# Fitting a nanobody to a Paenibacillus DUF4325 protein

This site poses a mixed chemical problem: a binder has to cover hydrophobic side chains while also accommodating the charged groups and backbone beside them. The target is a DUF4325 domain-containing protein from Paenibacillus, possibly a single domain of it. All structures and outcomes here are model predictions, with no experimental measurement behind them.

Target sequence: MVMIKVIDHVNQCYSNSDGDVIRVLIAEYLGKGQKVSVSFDKIDSVSTSFVNSAFIDLLEVYTFDMIRQLLGFTDSSKSINDLIKKRFSFEVNERNTLLNV

Starting nanobody: QVQLVESGGGLVQVGGSLRLSCVVSGSVSSLLIMGWYRQAPGKRREMVADIDSFGLANYAGSVKGRFTISRDNAKKTSYLQMNNVKPEDTGVYYCRLDGDDDYWGQGTQVTVSS

Predicted structure:
């Protein structure tokens, strides 16, 4: 298992470009079938734009079943966890609805 | 050393409720998927429910709407709330952690009496 500390790669977690840095790192390991833990140590808050580009955009390449088996989070506050859950719950449900049409 | 300790098993009447807990002790690098599995005598071990690090849950069809899985990452604990239990819910319930490695608890007996 590989750990990615967000604080080691970005100064803030606000923009889509902040999230893109993290997504590229995650994707390198997911592409190899390797488990990844993303640490939010010393990160107080994140924006929806950051979550979208860092994590949600992985759904463009990987199924949620693969993402949930390989990607995890540590040292994250309740607010960060709740935002990630809300975003994935919405996007997974939306994609399932489109596939059933 | 990583250990998974189940608690909350026992005897419960049909239609009753029971809550199982699983505490992860020791050093783990990640808690990806926490789950509950069960095995009745003479049957294969089957998934009951799991919950990922995103907080999203999956359920076996036979328990959907009756059981609820949740997790508390700060306490490294998962919970299985069993409502409206049926005789077919009888078995040994095992907690599972899919993290750096695959960890299993020793199991706790749940017996549903009529």
């Amino acid at each position: 298992m590989v750990m990615i500390k967000v604080i080691d790669h970005v100064n803030q977690c606000y923009s889509n470009s902040d999230g893109d840095v993290i997504r590229v790192l995650i994707a390198e390991y997911l592409g190899k079938g390797q488990k990844v833990s993303v640490s939010f140590d010393k990160i107080d808050s994140v924006s929806t734009s950051f979550v979208n580009s860092a994590f949600i955009d992985l759904l463009e390449v990987y199924t949620f079943d693969m993402i949930r088996q390989l990607l995890g989070f540590t040292d994250s506050s309740k607010s960060i966890n709740d935002l990630i859950k809300k975003r994935f719950s919405f996007e997974v449900n939306e994609r399932n609805t489109l596939l059933n049409v | 050393q990583v250990q998974l300790v189940e608690s909350g098993g026992g005897l419960v009447q049909v239609g009753g409720s029971l809550r199982l807990s699983c505490v992860v002790s020791g050093s783990v690098s990640s808690l990806l998927i926490m789950g509950w599995y069960r095995q009745a005598p003479g049957k294969r071990r089957e998934m009951v429910a799991d919950i990922d690090s995103f907080g999203l849950a999956n359920y076996a069809g036979s328990v959907k709407g009756r059981f609820t899985i949740s997790r508390d990452n700060a306490k490294k604990t998962s919970y299985l709330q069993m409502n409206n239990v049926k005789p077919e819910d009888t078995g040994v319930y095992y907690c599972r952690l899919d993290g750096d490695d695959d960890y299993w608890g020793q199991g706790t007996q749940v017996t549903v009496s009529s």

Numbering runs sequentially along each chain, without an antibody numbering scheme. Each candidate is compared with the parent sequence, meaning the best design so far.

At the start, the binder's CDR2 lies against the target's helices. Its Phe54 sits among hydrophobic target residues, while Asp50 and Asp52 form salt bridges with target Arg68. CDR1 and CDR3 meet target Met1 and Lys35.

## Position 56 and the helical face

The first candidate combines L56I, G99S and D101G, and it ranks higher. In CDR2, Ile56 keeps leucine's contacts with target Phe64 and Phe88 and its backbone hydrogen bond to Arg68, but leaves Lys85 and Ser89. In CDR3, Ser99 retains the backbone bond to target Lys35, and position 101 has no lasting contact either way. These contacts do not explain the gain or single out a mutation. All three enter the parent sequence.

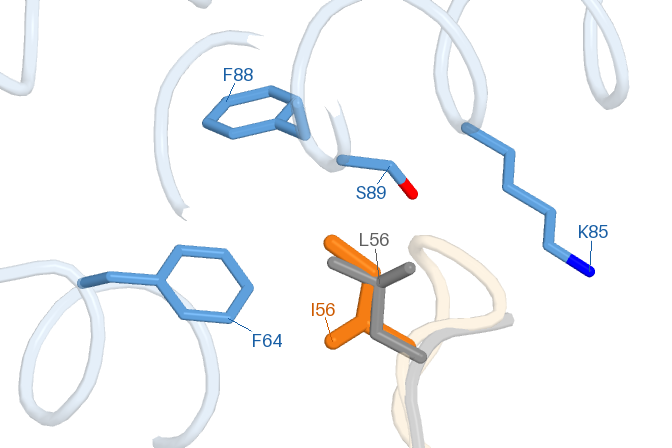
L56I beside target Phe64, Lys85, Phe88 and Ser89, with the old side chain gray, the new one orange and target residues blue. In every panel, a dashed line is a polar contact in that particular model; some don't hold up in repeat predictions, and the text doesn't count them.

With G55R, I56L and S99R, the candidate ranks far lower, and the model cannot place it confidently. Leucine at 56 is tolerated in the starting design, so suspicion falls on the arginines. Binder Gly55 grazes target Lys85 and Ser99 bonds to Lys35, so each would bring bulk and positive charge near a lysine.

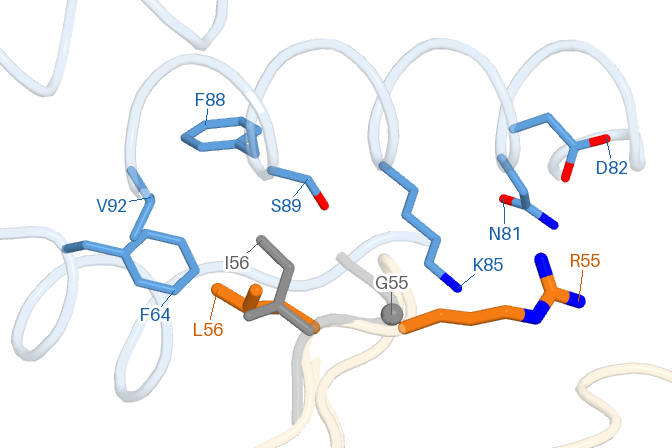
I56L and G55R overlaid on the parent's pose, near target Phe64, Lys85 and Phe88.

I56T alone is predicted to be harmful. Threonine keeps target Phe64 and the backbone bond to Arg68 but loses Phe88, suggesting that this aromatic pair prefers a larger, nonpolar partner. Binder Ser53 also leaves target Gly72, and its hydrogen bond moves from the backbone of Phe73 to that of Leu71.

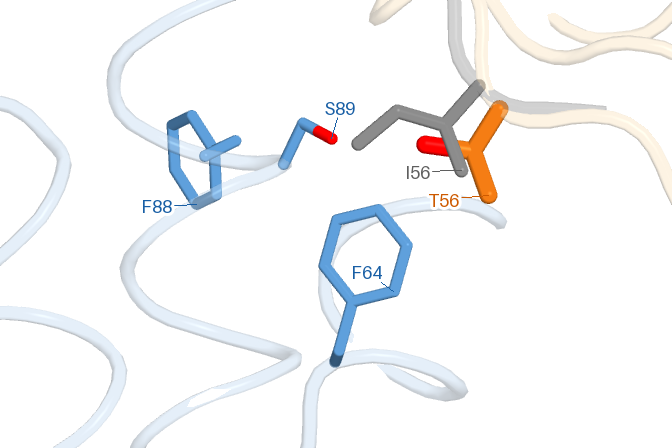
I56T with target Phe64, Phe88 and Ser89.

## Around Arg68 and the neighboring strand

D52Y is computed to be highly unfavorable, leaving no reliable binding pose. The binder's Asp52 both rests against target Arg68 and pairs with its charge, and a neutral tyrosine cannot supply that salt bridge.

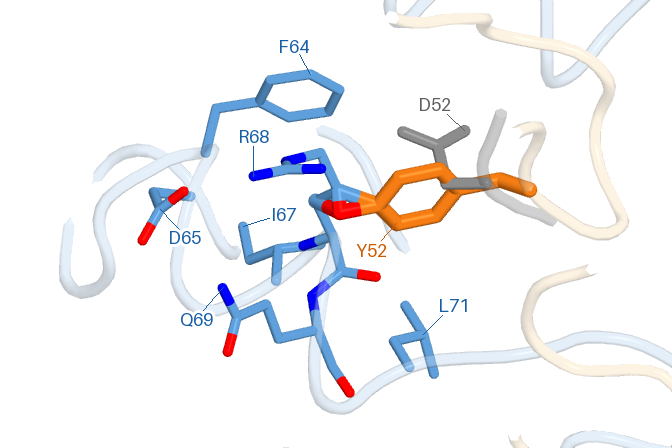
D52Y near target Phe64, Asp65, Arg68 and Gln69.

The D52W candidate underperforms in silico. Tryptophan reaches target Phe64, Ile67, Arg68, Phe73 and Phe88 and hydrogen-bonds to the backbone of Arg68 and Leu71. However, the salt bridge is gone, binder Ser53 loses Gly72 and Phe73, and Leu32 leaves Met1. The new packing may partly offset these losses, which could explain a milder penalty than tyrosine's.

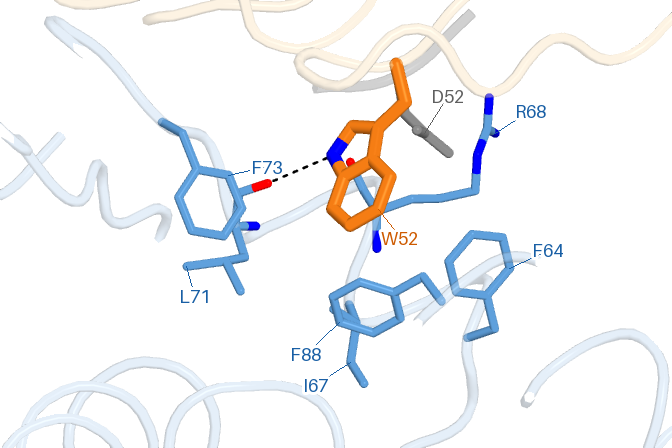
D52W among target Phe64, Ile67, Arg68, Leu71, Phe73 and Phe88.

When L32I and F54Y go in together, the modelled interaction gets weaker. In CDR1, Ile32 keeps target Met1 and Lys35 and adds Gln69. Tyr54 retains phenylalanine's hydrophobic neighbors and gains a hydrogen bond to the target's Leu71 backbone, while binder Ser53 loses its bond to Phe73. This candidate cannot separate the two effects.

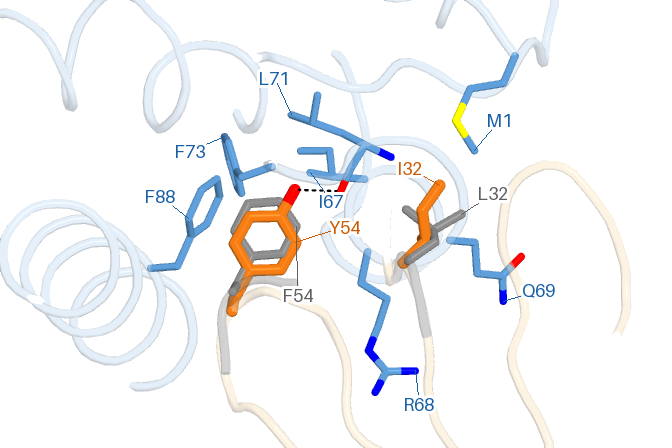
F54Y and L32I with target Met1, Gln69, Leu71, Phe73 and Phe88.

Pairing I33W with D52R ranks far lower and yields no trustworthy pose. Binder Ile33 normally lies against target Arg68 and Gln69, where tryptophan may be too large. Arg52 would replace attraction to Arg68 with repulsion. Either could be responsible.

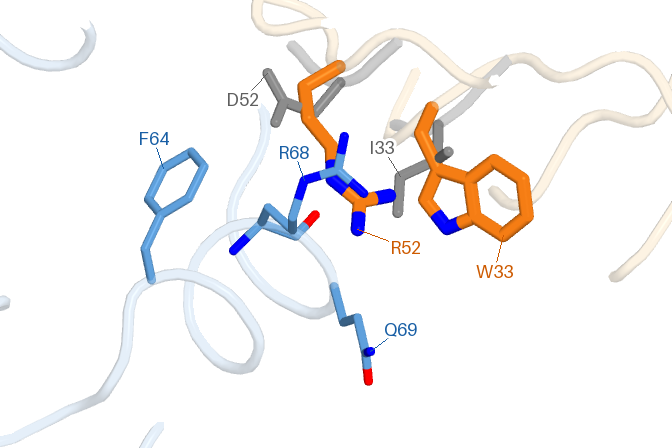
D52R and I33W superimposed on the parent's pose, beside target Phe64, Arg68 and Gln69.

S30F with S53H is predicted to be very harmful. Phe30 extends from target Met1 to Ser37 and Thr74. His53 touches Gly72 and Phe73 but lacks serine's hydrogen bond to the strand backbone. Binder Leu32 also loses Met1, and Phe54 loses Leu71, so the larger rings may be displacing their neighbors.

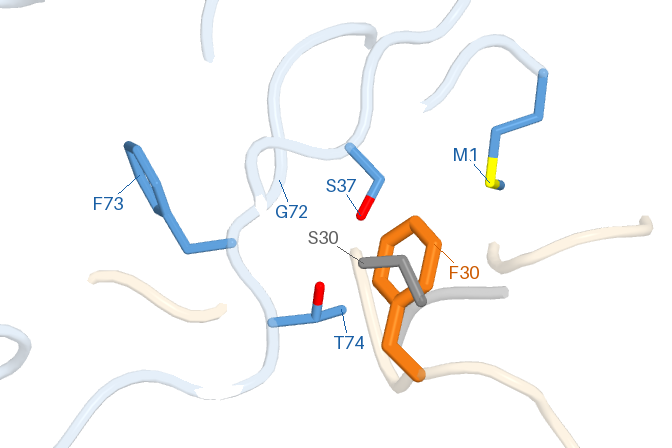
S30F with target Met1, Ser37 and Thr74.

On its own, F54Y ranks lower, so it needs no help from L32I to do harm. Tyrosine again bonds to the target's Leu71 backbone, but binder Ser53 loses Gly72 and Phe73, and Ile56 loses Phe88. Satisfying a hydroxyl in this hydrophobic pocket seems to pull CDR2 out of position.

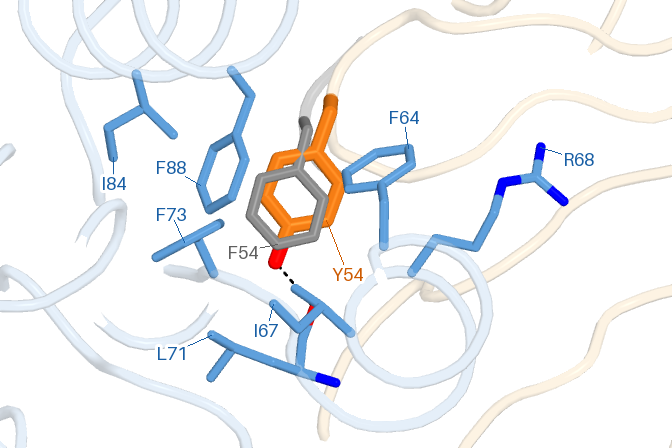
F54Y among target Phe64, Ile67, Leu71, Phe73, Ile84 and Phe88.

L32Y is computed to be unfavorable. Beyond leucine's partners, target Met1 and Lys35, the ring reaches Val36, Leu70, Leu71 and Gly72 and hydrogen-bonds to the backbone of Val36 and Ser37. Meanwhile, binder Ser53 leaves Gly72 and trades its Phe73 bond for one to Leu71. The extra CDR1 contact apparently comes at CDR2's expense.

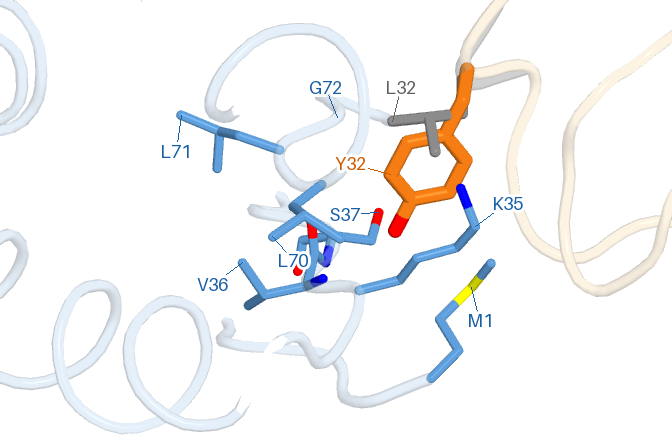
L32Y with target Met1, Lys35, Val36, Ser37, Leu70, Leu71 and Gly72.

## Position 58 and the rest of CDR2

With N58K, the modelled interaction gets stronger. The binder's asparagine only brushes target Arg68, whereas lysine lies along it and forms a salt bridge with Asp65. That pairing evidently outweighs having a positive charge close to Arg68. Lys58 joins the parent sequence.

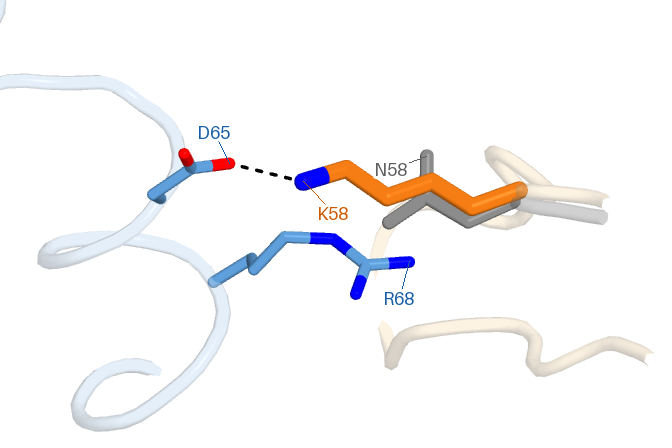
N58K beside target Asp65 and Arg68.

The candidate carrying S29Y, S53D and S99H underperforms badly in silico. Tyr29 gives up serine's faint contact with target Met1 and Thr74, and binder Ser30 loses Met1 while Asp100 gains it. Yet Asp53 keeps Gly72 and the Phe73 bond, and His99 keeps its backbone bond to Lys35. Partly burying a charge at 53 could be costly, but the contacts do not explain so large a drop.

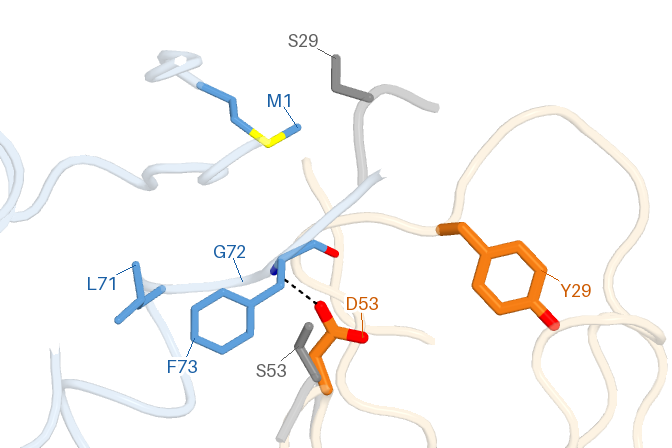
S53D and S29Y with target Met1, Leu71, Gly72 and Phe73.

Reversing a charge with K58D ranks lower. Aspartate loses the salt bridge to target Asp65 and makes only glancing contact with Arg68. Together with the asparagine result, this suggests that position 58 benefits from a long, positive side chain.

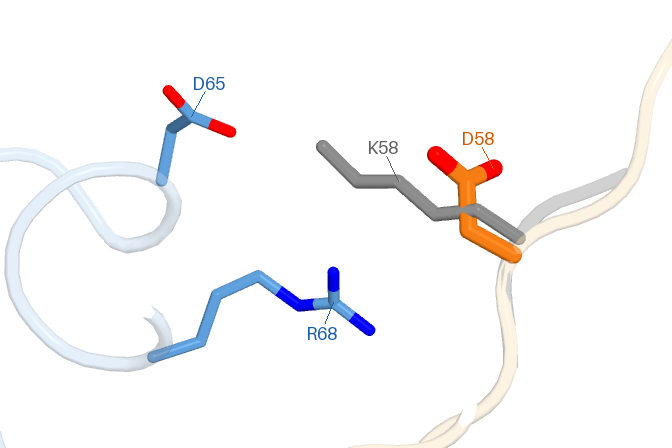
K58D beside target Asp65 and Arg68.

F54D is predicted to be severely harmful, and no confident pose emerges. The binder's phenylalanine fills a pocket lined by target Phe64, Ile67, Leu71, Phe73, Ile84 and Phe88. Aspartate would leave much of that space empty and put a charge in nonpolar surroundings.

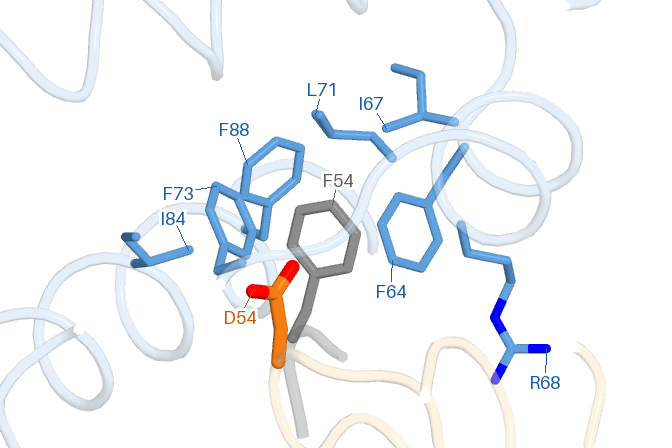
F54D overlaid on the parent's pose, among target Phe64, Ile67, Leu71, Phe73, Ile84 and Phe88.

## The Met1 and Lys35 edge and adjoining contacts

D100E with D102E outperforms the parent sequence in silico. Both CDR3 mutations keep the charge and add a methylene. Glu100 settles against target Met1, which aspartate only skims, while position 102 has no persistent contact before or after. Longer reach at 100 is a plausible cause, though it is not isolated. Both mutations are carried forward.

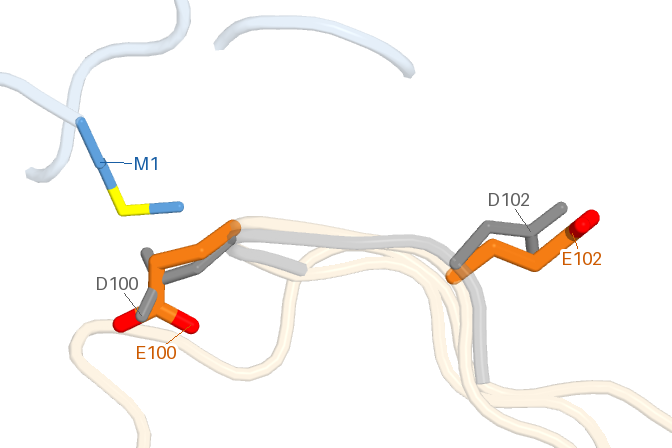
D100E and D102E with target Met1.

Combining S53I, S99G and E100D makes the modelled interaction much weaker. Ile53 has no hydroxyl, and it loses both target Gly72 and the bond to Phe73. Gly99 keeps the backbone bond to Lys35, while Asp100 draws back from Met1. Since the latter two restore starting residues, isoleucine is the main suspect, although the reversions may contribute.

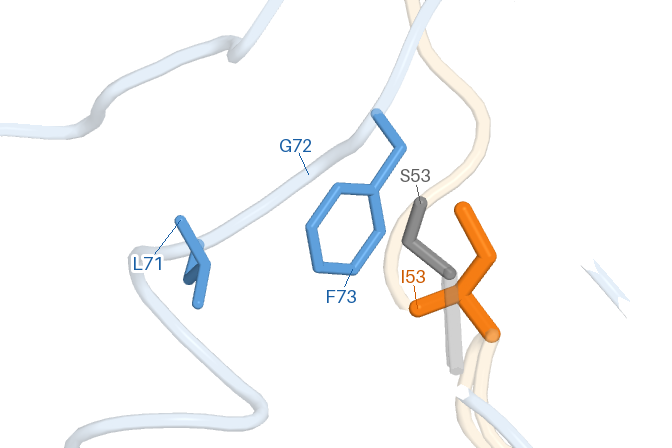
S53I with target Leu71, Gly72 and Phe73.

L32W ranks far lower. Tryptophan keeps target Met1 and Lys35 and spreads across Val36, Ser37, Leu70, Leu71 and Gly72. Binder Ser30 loses Met1, Ile33 loses Arg68, and Ser53 again switches its bond from Phe73 to Leu71. As with tyrosine, a large ring here appears to unseat the surrounding interface.

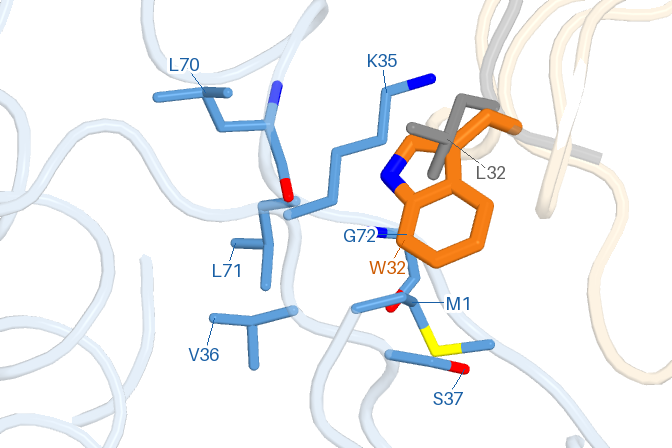
L32W with target Met1, Lys35, Val36, Ser37, Leu70, Leu71 and Gly72.

L32I plus D50E is computed to be unfavorable. Ile32 keeps target Met1 but exchanges Lys35 for Gln69. Glu50 preserves the salt bridge with Arg68, yet binder Ile33 loses contact with that arginine and Ile56 loses its backbone bond to it. The longer acid may shift Arg68, though L32I could also be at fault.

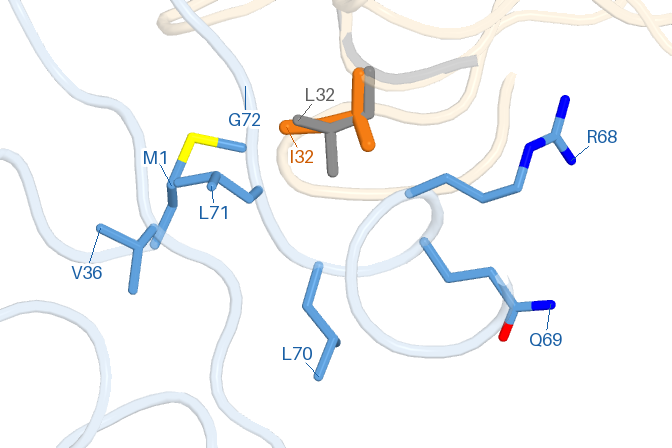
L32I with target Met1, Val36, Arg68 and Gln69.

The candidate with S29I, S30P and L32I underperforms in silico. Ile29 moves from target Met1 to Thr74, Pro30 keeps Met1 and adds Ser37, and Ile32 swaps Met1 for Gln69. CDR1 thus seems to cover Met1 less well, but no single mutation can be blamed.

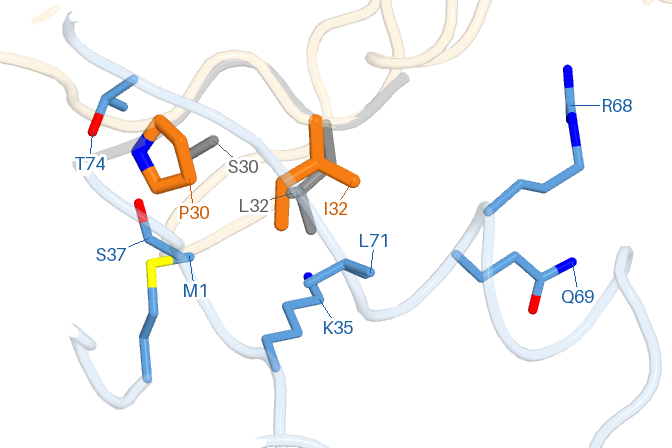
L32I and S30P with target Met1, Lys35, Ser37, Gln69 and Thr74.

## What this target wants

The best design carries L56I, N58K, G99S, D100E, D101G and D102E. It ranks far higher than the start, with a confidently predicted interface.

Final nanobody: QVQLVESGGGLVQVGGSLRLSCVVSGSVSSLLIMGWYRQAPGKRREMVADIDSFGIAKYAGSVKGRFTISRDNAKKTSYLQMNNVKPEDTGVYYCRLDSEGEYWGQGTQVTVSS

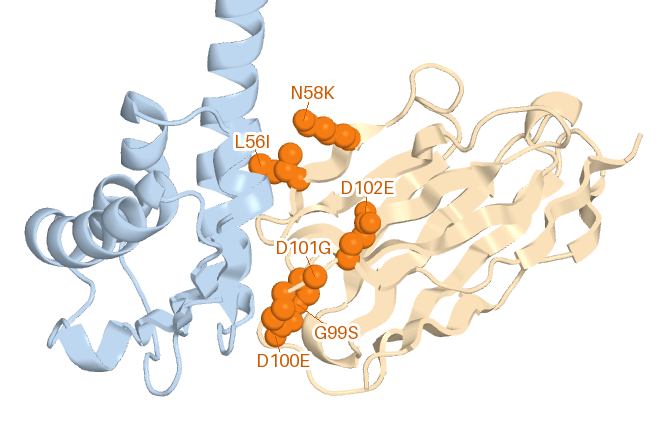
The final complex, with the target pale blue, the binder pale orange and side chains that differ from the start as orange spheres.

The predictions favor an interface centered on the binder's CDR2. Phe54 fills the hydrophobic pocket, and an aliphatic residue such as Ile56 covers target Phe64 and Phe88. Asp50 and Asp52 pair with target Arg68, Lys58 reaches Asp65, and a small, neutral Ser53 bonds to the Phe73 backbone.

At the edge, they favor binder Leu32 against target Met1 and Lys35, with Ile33 against Arg68 and Gln69. Ser29, Ser30 and Glu100 cover Met1, while Asp98 and the backbone of residue 99 hold Lys35.

They disfavor aromatic rings at binder positions 32 and 52, a hydroxyl or acid at 54, threonine at 56 and an acid at 58. Added contacts repeatedly fail to help when Ser53 loses its bond to the target strand, so check what a larger side chain displaces as well as what it touches.